# Antibody Fv variants against a PRC-barrel domain-containing protein

The target is a PRC-barrel domain-containing protein from Candidatus Woesearchaeota.

Target sequence: MKNISETYDMKVFTDQGAYFGDVNEAMVTATKVTGWRIKATRGSYLTRVIQNAKGVIVPHQLVQSIGDIMIINKAAVPSTREDDGQEQVDMTEHPSED

Starting Fv, with heavy chain (HC) and light chain (LC) each numbered sequentially: VH: QVQLVQSGAEVKKPGSSVKVSCKASGYTFTSYYMNWVRQAPGQGLEWIGQINPYNGKTNYNAKFQGRVTITVDKSTTTAYMELSSLRSEDTAVYFCAGKAKIIDGEKPEYWGQGTTVTVSS VL: DIQMTQSPSSLSASVGDRVTITCKASQDILPFLAWYQQKPGKAPKFLIYYALFRAWGVPDRFSGSGSGTDFTLTISSLQPEDFATYFCQQLRYSPHTFGQGTKLEIK

Here is the predicted structure of the unmutated complex.
Amino acid sequence: MKNISETYDMKVFTDQGAYFGDVNEAMVTATKVTGWRIKATRGSYLTRVIQNAKGVIVPHQLVQSIGDIMIINKAAVPSTREDDGQEQVDMTEHPSED
Amino acid sequence: QVQLVQSGAEVKKPGSSVKVSCKASGYTFTSYYMNWVRQAPGQGLEWIGQINPYNGKTNYNAKFQGRVTITVDKSTTTAYMELSSLRSEDTAVYFCAGKAKIIDGEKPEYWGQGTTVTVSS
Amino acid sequence: DIQMTQSPSSLSASVGDRVTITCKASQDILPFLAWYQQKPGKAPKFLIYYALFRAWGVPDRFSGSGSGTDFTLTISSLQPEDFATYFCQQLRYSPHTFGQGTKLEIK
């Protein structure tokens, strides 16, 4: 169990082990945490893709675990191609299931 | 300040083609997917497909595969949707819509005003 | 293709009423659902993303909930400007299908 203050600057990784970014803030209602804003950080995936954005929102239901680090479902990863030839398959463009 | 301005209404005969344009301004064109959606009279919304303007990669609804081509011109920040072999059931309002690639809570979706395409014999 | 089924197809309500519209997906779409409002002759207006987040500038009376296959749009206190048709859209799998729409009429 973590207090929200303990999550600030927590490193965020995908369930495939890629360093995604760091927690910037939790997003809440009166009754629950609904999501997380993840900021771009040096060496993170988001630094390559997050031009002119404050951070990316990850819905809480795509967070798999919160411990010393946060693990997110890869489905939460935005897919942008700012640098052709270095990016993986665009992850927000869902390929056909096969 | 952001605008998606579509080309004017079209009246077409069956078997012909139509190409609708969507001029984007006021945002970074390559930071948004461009989607095309249509609505037949009195009907719901139907997703046609999308294009990533950065690399030109398209994803089409299989219903339209083989008849639809979505393209972009980055220099004019304009997207195009061309539908060939038109039938009367293709009569609809066609919309372009920009959806941000990065969901940050501050970027809305932008929709064009719609282009009425009428296919009549 | 994922089918999106909305309920009800239409309803009438009075100003001040609480209105609930549901959307069911034929398979699990996680939270990848959006809600739209469309008035006659206009383009759809973006209301809700990720099933539960209000788009920028959308009034607080609009809220979304749900995950997986069952989703709900709620208008907590209906206003005259809320008469419109409402659509859900799933965004997990191509094609990004819409529900058939729910027409909300104001008495």
């Amino acid at each position: 169990m973590k207090n929200i203050s303990e999550t600030y600057d927590m490193k965020v990784f995908t369930d495939q082990g890629a360093y995604f970014g760091d927690v910037n803030e939790a997003m809440v209602t009166a009754t629950k945490v609904t999501g997380w804003r993840i900021k771009a950080t040096r060496g993170s995936y988001l630094t390559r893709v997050i031009q002119n954005a404050k951070g990316v929102i990850v819905p809480h239901q795509l967070v798999q675990s919160i411990g010393d680090i946060m693990i997110i479902n890869k489905a939460a990863v935005p897919s942008t191609r700012e640098d052709d030839g270095q990016e993986q398959v665009d992850m927000t463009e869902h390929p056909s299931e096969d | 300040q952001v605008q998606l301005v579509q080309s004017g209404a079209e009246v077409k005969k069956p078997g012909s083609s139509v190409k609708v344009s969507c001029k984007a301004s006021g945002y970074t064109f390559t930071s948004y997917y461009m989607n095309w959606v249509r609505q037949a009279p009195g009907q719901g919304l139907e997703w046609i497909g999308q294009i990533n303007p950065y690399n030109g990669k398209t994803n089409y609804n299989a219903k339209f595969q083989g008849r639809v081509t979505i393209t972009v011109d980055k220099s004019t920040t304009t997207a195009y949707m061309e539908l060939s072999s038109l039938r009367s059931e293709d009569t609809a309002v066609y919309f372009c819509a920009g959806k941000a690639k990065i969901i940050d809570g501050e970027k809305p979706e932008y929709w064009g005003q719609g282009t009425t395409v009428t296919v009549s014999s | 293709d994922i089918q999106m089924t909305q309920s009800p197809s239409s309803l009438s309500a009075s100003v001040g009423d609480r209105v609930t519209i549901t959307c069911k997906a034929s398979q699990d779409i996680l939270p990848f659902l959006a809600w739209y409002q469309q008035k006659p002759g206009k383009a759809p207006k973006f209301l809700i993303y990720y099933a539960l987040f209000r788009a920028w500038g959308v009034p607080d009376r609009f809220s979304g909930s749900g995950s997986g296959t069952d989703f709900t749009l709620t208008i907590s206190s209906l206003q005259p400007e809320d008469f419109a048709t409402y659509f859900c859209q799933q965004l997990r799998y191509s094609p990004h299908t819409f529900g058939q729409g729910t027409k909300l009429e104001i008495k």

All structures and binding outcomes described here are computed predictions, not measurements.

(1) The first variant combines HC S31N, Y54K and E106D with LC F53Y. HC Ser31 and Tyr54 make no steady contact, HC Glu106 grazes target Lys54, and LC Phe53 in CDR-L2 rests on target Met27, Thr34, Ile57 and Pro59. These substitutions appear unfavorable to predicted binding, so the starting design stays. The pose shifts, and the new HC residues find no steady partners. LC Tyr53 keeps the packing and adds hydrogen bonding to the backbone of target Thr34 and Gly35. Burying a hydroxyl may cost more than that bonding repays, but the HC changes could also be responsible.

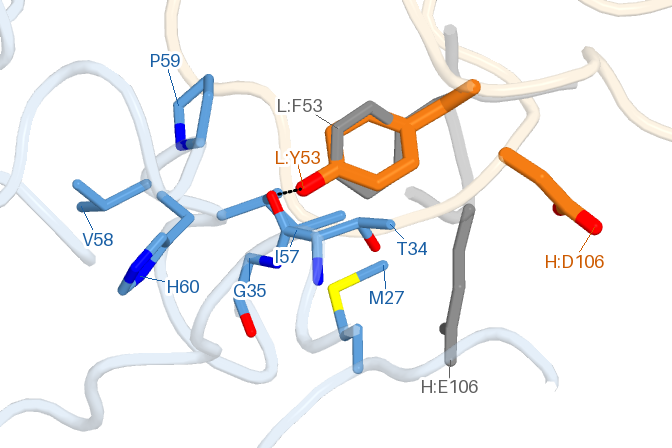
LC F53Y and HC E106D with target Met27, Thr34, Gly35, Ile57 and Pro59, with old side chains in gray, new ones in orange and target residues in blue. The close-ups each come from a single predicted structure, whose polar contacts are dashed; the text counts only contacts that most of the models share.

(2) HC G105S and E106N alter two CDR-H3 residues that only brush target Ile57 and Lys54, respectively. The pair has no clear effect on predicted binding and is not kept. The pose moves, with HC Ser105 still brushing Ile57 and HC Asn106 making no steady contact. Both positions seem peripheral in this design.

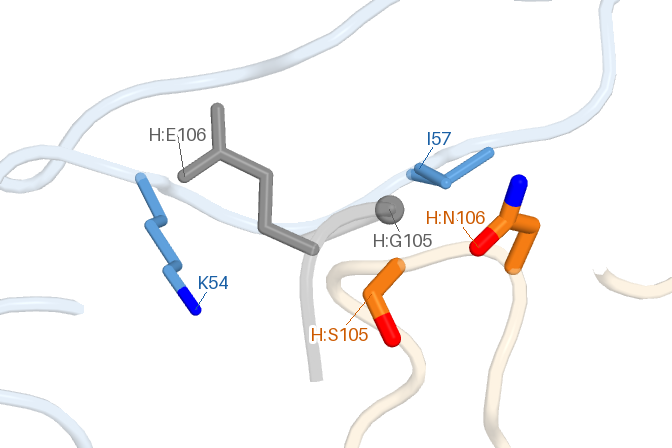
HC G105S and E106N with target Lys54 and Ile57.

(3) HC I103L is paired with LC F32E. HC Ile103 forms a backbone-to-backbone hydrogen bond with target Ile57, and LC Phe32 in CDR-L1 lies against target Leu62 and Ala75. In this variant, predicted binding is far weaker than in the best design so far. No reliable binding pose emerges. Placing a carboxylate against a nonpolar patch is a plausible cause, although the HC substitution is not tested separately.

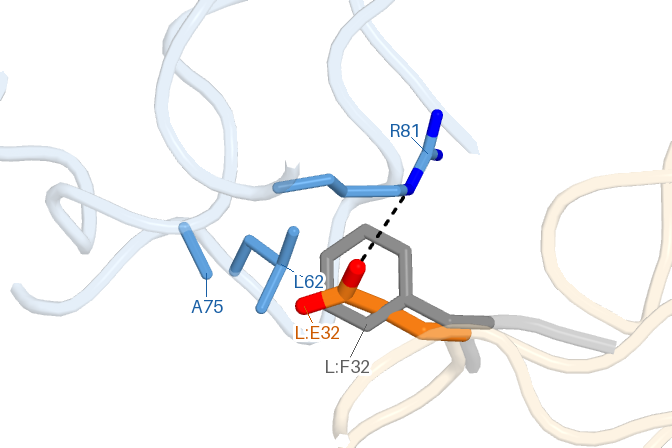
LC F32E with target Leu62, Ala75 and Arg81.

(4) HC I102G and D104Q both fall in CDR-H3. HC Ile102 contacts target Pro78, while HC Asp104 lies against target Ala53 and hydrogen-bonds through its backbone to target Arg37. The variant is predicted to be a much weaker binder than the best design so far. Its position on the target cannot be modelled with confidence. Glycine removes a hydrophobic side chain and glutamine removes a charge, and either may unsettle the loop.

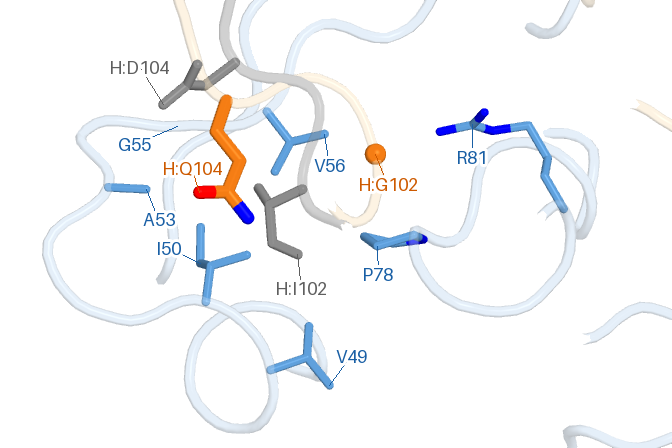
HC D104Q and I102G with target Val49, Ile50, Ala53, Val56 and Pro78.

(5) HC I103V and LC Y49G change two neighbors of target Ile57: HC Ile103 bonds to its backbone, and the framework residue LC Tyr49 packs against it. Computationally, this variant binds less well than the best design so far. In a shifted pose, HC Val103 retains the backbone bond and HC Ile102 gains target Ile50, but LC Gly49 has no steady contact. Losing the aromatic ring is the likelier cost.

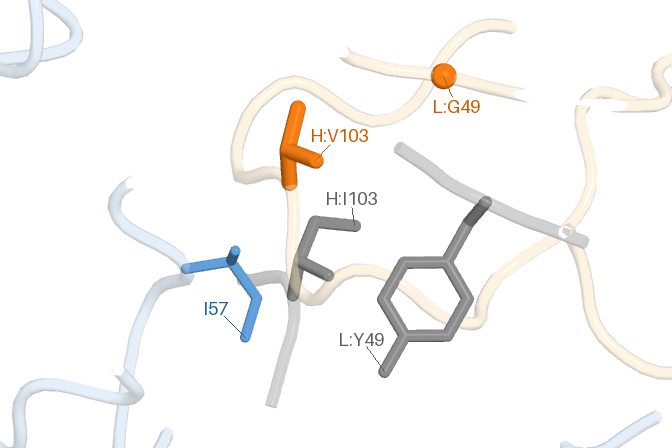
HC I103V and LC Y49G with target Ile57.

(6) This variant carries HC Y33H and K101T with LC P31L and Y93K. HC Tyr33 and Lys101 lightly touch target Ser79 and Pro78, respectively. LC Pro31 sits against target Pro59, Gln61 and Leu62, and LC Tyr93 has no steady partner. In predicted binding, the set is a step backward from the best design so far. The pose changes, and LC Leu31 keeps Pro59 and Gln61 but loses Leu62. HC His33 grazes target Glu82, HC Thr101 grazes Pro78, and LC Lys93 remains unengaged. The compact proline may fit its site better than leucine.

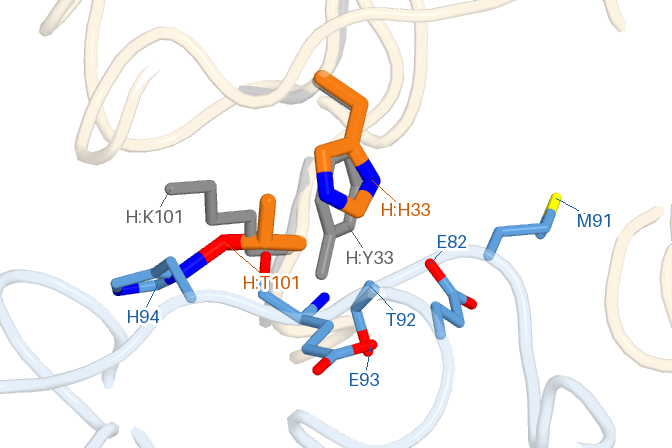
HC Y33H and K101T, with the old binder laid onto the new pose, shown with target Glu82, Met91, Thr92, Glu93 and His94.

(7) HC N52D and LC L52E each introduce an acidic residue. HC Asn52 in CDR-H2 makes glancing contact with target Arg81 and Glu93, and LC Leu52 in CDR-L2 rests on target Thr34. The pair appears favorable to predicted binding, and this variant becomes the best design so far. The pose adjusts, LC Glu52 forms a salt bridge with target Lys32, and the backbone of LC Gly66 gains a hydrogen bond to target Gln61. HC Asp52 has no steady contact, so the new charge pairing is the more likely explanation.

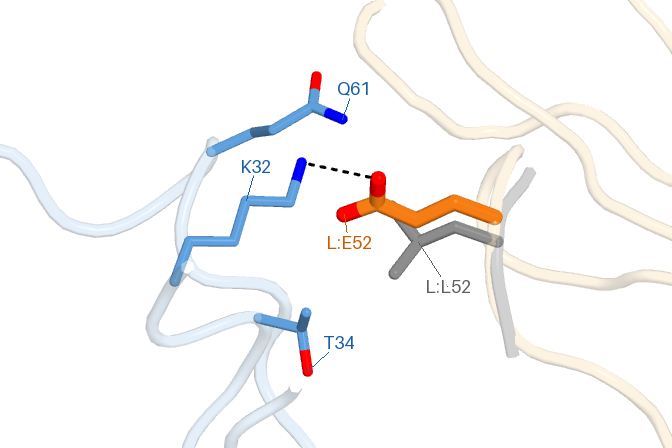
LC L52E with target Lys32, Thr34 and Gln61.

(8) HC I102G is combined with I103M. HC Ile102 now sits against target Val49, Val56 and Pro78, and HC Ile103 maintains its backbone bond to target Ile57. The predicted effect on binding is unfavorable, and neither substitution is kept. HC Gly102 makes only marginal contacts. In the altered pose, HC Met103 packs on target Arg37, Gly55, Val56 and Ile57, and its backbone bond moves to Gly55. HC Tyr54 and Lys101 reach target Gln51, but the bonds from HC Asp104 to Arg37 and from LC Gly66 to target Gln61 disappear. Removing the side chain at HC 102 probably lets the loop slip.

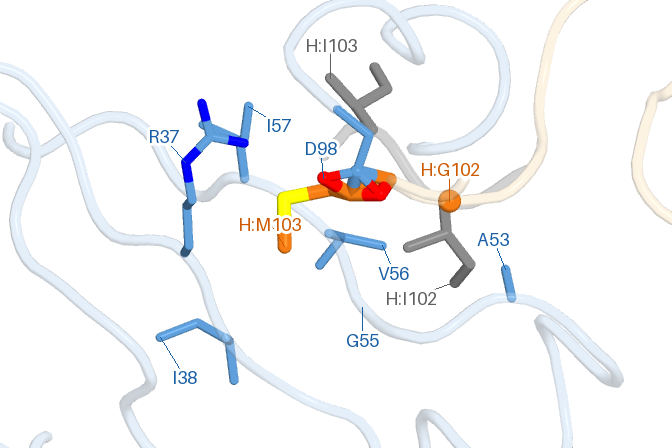
HC I103M and I102G, with the old binder laid onto the new pose, shown with target Arg37, Ala53, Gly55, Val56 and Ile57.

(9) HC S31R and Y33F modify CDR-H1, where Ser31 brushes target Gln51 and Tyr33 hydrogen-bonds to the backbone of target Ser79. Predicted binding is about as strong as in the best design so far, which is retained. HC Phe33 loses the hydrogen bond, and HC Arg31 only skims target Asp98. As the pose moves, HC Tyr54 gains target His94 and LC Phe32 gains target Arg81, while LC Pro31 loses target Pro59. These changes may roughly cancel.

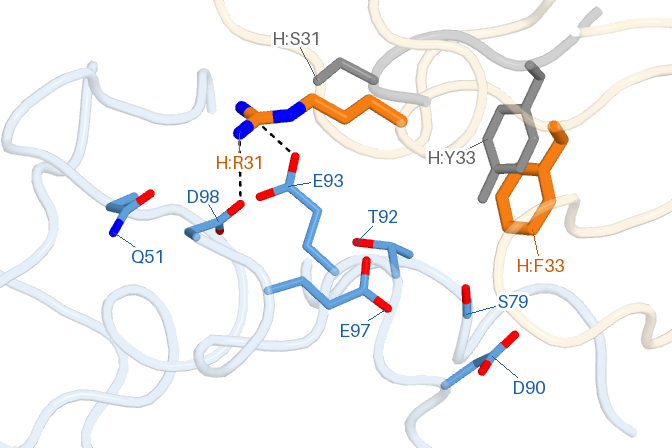
HC Y33F and S31R with target Gln51, Ser79 and Asp98.

(10) HC I102T and I103K put polar side chains in place of the isoleucine that contacts target Val49, Val56 and Pro78 and the one whose backbone bonds to target Ile57. The variant is predicted to be a weaker binder than the best design so far. HC Lys103 preserves the backbone bond, but HC Thr102 packs only on target Ile50 and Val56. The pose shifts, and LC Tyr50 loses a hydrogen bond to the Ile57 backbone. Threonine is probably too small and polar for this hydrophobic site.

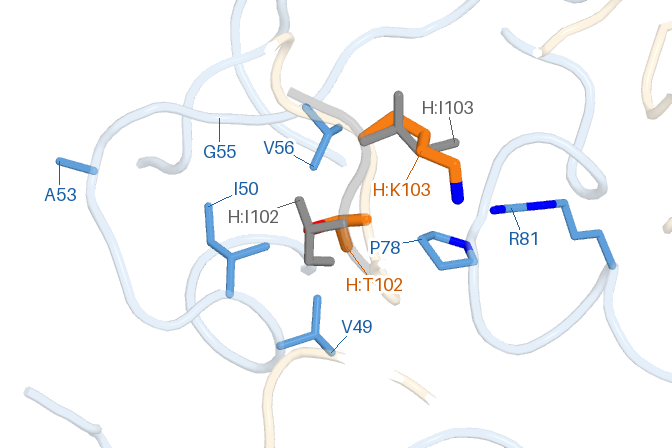
HC I102T and I103K with target Val49, Ile50, Val56 and Pro78.

(11) LC P31N and R92S replace the proline lying against target Pro59, Gln61 and Leu62 and a CDR-L3 arginine with no steady contact. Computationally, the variant binds far less well than the best design so far. No dependable pose is found. Asparagine offers neither the nonpolar ring nor the backbone restraint of proline, which may explain the loss, though LC Arg92 could matter indirectly.

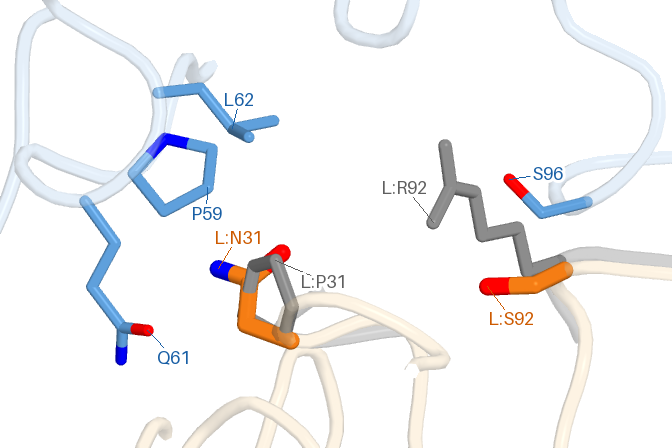
LC P31N and R92S, with the variant laid onto the earlier design's pose, shown with target Pro59, Gln61 and Leu62.

(12) HC Y54K is paired with LC P31L. HC Tyr54 has no steady partner, and LC Pro31 contacts target Pro59, Gln61 and Leu62. In predicted binding, the pair is a step backward from the best design so far. HC Lys54 makes no steady contact, and LC Leu31 again misses Leu62. With the shift in pose, LC Leu30 also leaves Leu62 and LC Gly66 loses its bond to Gln61. This suggests that proline helps seat CDR-L1 as a whole.

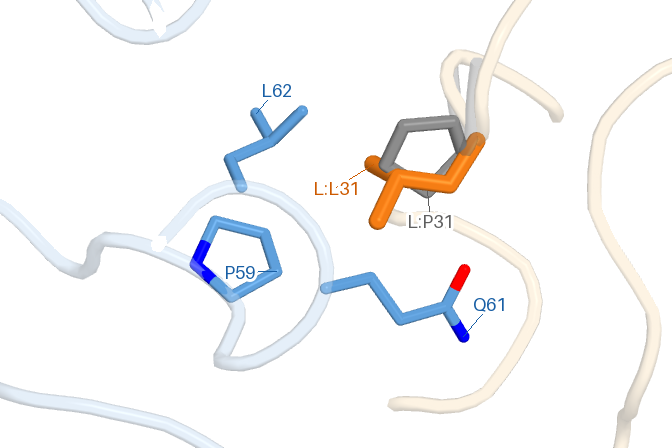
LC P31L, with the old binder laid onto the new pose, shown with target Pro59, Gln61 and Leu62.

(13) HC K101Q and D104Q accompany LC R92T and H96R. HC Lys101 grazes target Pro78, and HC Asp104 contacts target Ala53 and bonds through its backbone to target Arg37. Neither LC residue has a steady contact. The combination appears strongly unfavorable to predicted binding and is dropped. No reliable pose is obtained. D104Q is shared with variant 4, hinting that aspartate supports the bound shape of CDR-H3, but LC Arg92 is also replaced, as in variant 11.

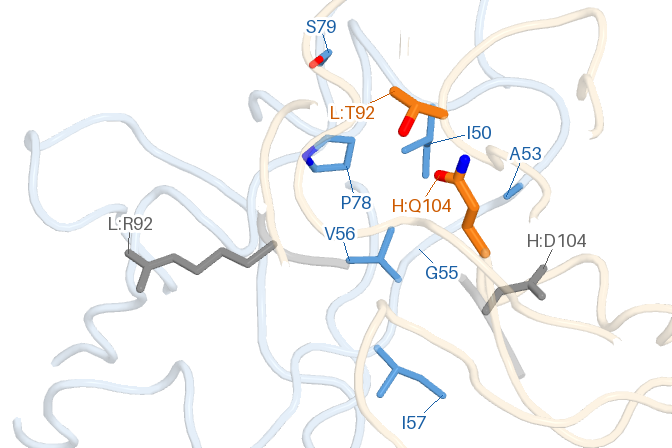
HC D104Q and LC R92T with target Ala53, Gly55, Val56, Ile57 and Pro78.

(14) HC I102F is combined with LC F32L. HC Ile102 contacts target Val49, Val56 and Pro78, and LC Phe32 contacts target Leu62 and Ala75. The predicted effect on binding is favorable, making this the best design so far. HC Phe102 keeps the earlier contacts and extends to target Phe20, Tyr45, Ile50 and Val77, while LC Leu32 moves to target Arg81. In the new pose, HC Tyr33 packs on Pro78, and HC Asp104 and LC Glu52 hydrogen-bond to target Asn52 and Thr34, respectively. LC Pro31 loses target Pro59, and LC Phe53 loses target Met27. Better filling of the hydrophobic pocket is the probable benefit, consistent with the poorer glycine and threonine variants.

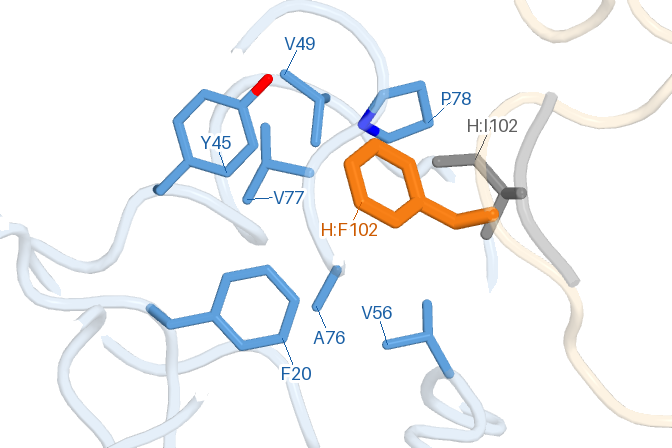
HC I102F with target Phe20, Tyr45, Val49, Val56, Val77 and Pro78.

(15) This variant carries HC D104P and LC F53Q. HC Asp104 hydrogen-bonds to target Arg37 and Asn52, and LC Phe53 covers target Thr34, Ile57 and Pro59. Predicted binding is much weaker than in the best design so far. HC Pro104 loses its bonds, and LC Gln53 trades the packing for a hydrogen bond to the Thr34 backbone. LC Glu52 gains a bond to target Gln61, but HC Phe102 loses target Ile50, HC Glu106 loses a salt bridge with target Lys54, and LC Tyr50 loses its bond to Ile57. Proline may distort CDR-H3 while glutamine leaves a nonpolar patch poorly covered.

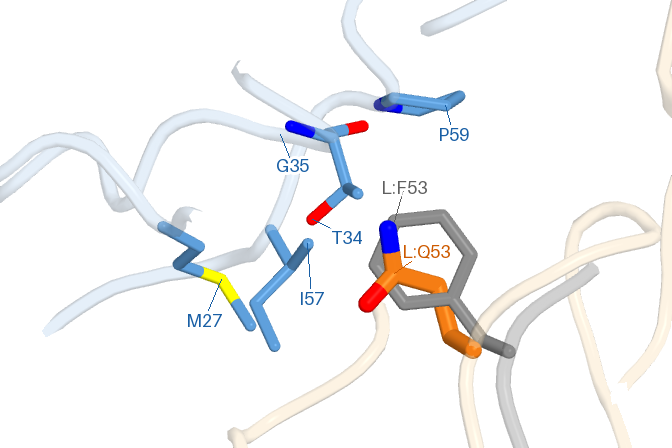
LC F53Q with target Met27, Thr34, Gly35, Ile57 and Pro59.

(16) HC K57G and LC L32M replace a CDR-H2 lysine with no steady contact and the leucine resting on target Arg81. The variant is predicted to be a weaker binder than the best design so far. The pose shifts, leaving HC Gly57 just touching target Thr80 and LC Met32 only brushing target Leu62 and Ala75. LC Tyr50 loses its backbone partner, target Ile57. Looser packing at LC 32 or a more flexible CDR-H2 could account for the result.

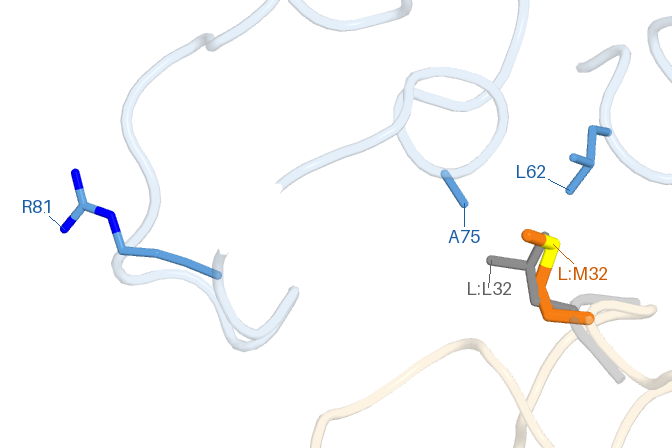
LC L32M with target Leu62, Ala75 and Arg81.

(17) HC Y54F, K99R, K101L and I103Y are introduced together. HC Tyr54 and Lys99 lack steady contacts, HC Lys101 grazes target Pro78, and HC Ile103 bonds to the backbone of target Ile57. Computationally, this variant binds more favorably than the best design so far and replaces it. HC Phe54 packs on target Arg81, and HC Leu101 on Pro78 and Arg81. HC Tyr103 keeps the backbone bond, and HC Arg99 stays unengaged. The shifted pose brings HC Thr30 and Tyr33 into hydrogen bonds with Arg81 and target Thr80, respectively, while HC Asp104 loses target Asn52 and LC Leu32 leaves Arg81. Closer packing around this target loop is the likely gain, though no single substitution can be credited.

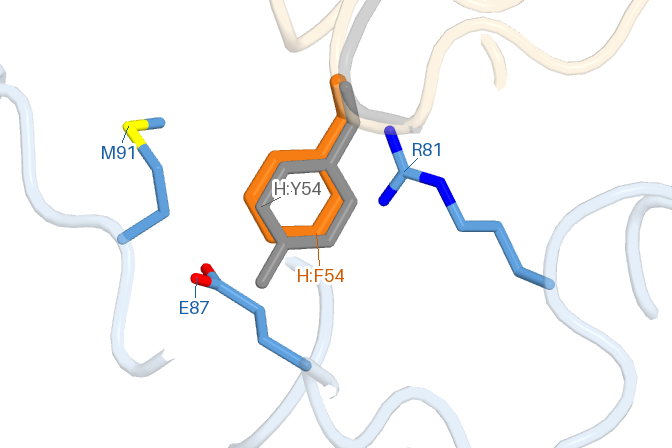
HC Y54F, with the old binder laid onto the new pose, shown with target Arg81, Glu87 and Met91.

Variant 17 is the best design overall, with a confidently modelled interface and far better predicted binding than the start. It carries HC N52D, Y54F, K99R, K101L, I102F and I103Y, and LC F32L and L52E.

Final sequence: VH: QVQLVQSGAEVKKPGSSVKVSCKASGYTFTSYYMNWVRQAPGQGLEWIGQIDPFNGKTNYNAKFQGRVTITVDKSTTTAYMELSSLRSEDTAVYFCAGRALFYDGEKPEYWGQGTTVTVSS VL: DIQMTQSPSSLSASVGDRVTITCKASQDILPLLAWYQQKPGKAPKFLIYYAEFRAWGVPDRFSGSGSGTDFTLTISSLQPEDFATYFCQQLRYSPHTFGQGTKLEIK

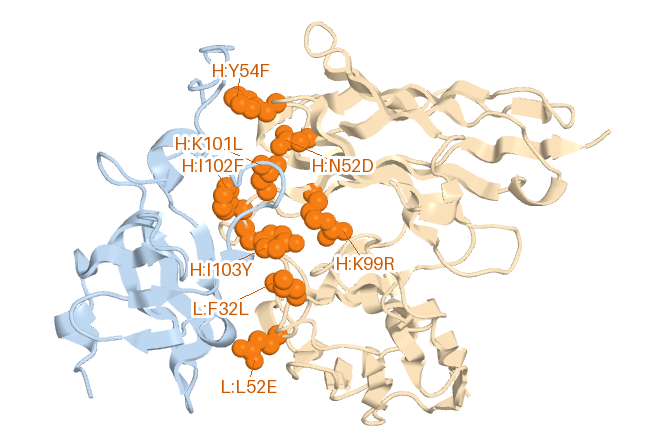
The final complex, with the target in pale blue, the binder in pale orange and side chains that differ from the start as orange spheres.

For this target, the predictions favor a large hydrophobic residue at HC 102, where phenylalanine fills the pocket lined by target Tyr45, Leu46, Val49, Ile50, Val56 and Pro78. HC 103 pairs with target Ile57 through its backbone, which several side chains allow. HC 104 is best left as aspartate, with its backbone bonded to target Arg37, and HC Glu106 pairs with target Lys54.

The target loop from Pro78 to Asp83 is modelled to suit both packing and complementary charges. HC Phe54 and Leu101 lie against target Arg81, and HC Tyr33 and Asn55 hydrogen-bond to target Thr80. In the final pose, HC Asp52 and Lys57 form salt bridges with target Arg81 and Asp83, respectively.

On the LC, the predictions favor Leu30 and Pro31 against target Leu62, aromatic Tyr50 and Phe53 over target Pro59, and an acidic residue at position 52 facing target Lys32. They disfavor small or polar residues at HC 102, glutamine or proline at HC 104, replacement of LC Pro31 or Phe53, a negative charge at LC 32 and glycine at LC 49. Because every variant combines substitutions, each of these preferences remains an inference.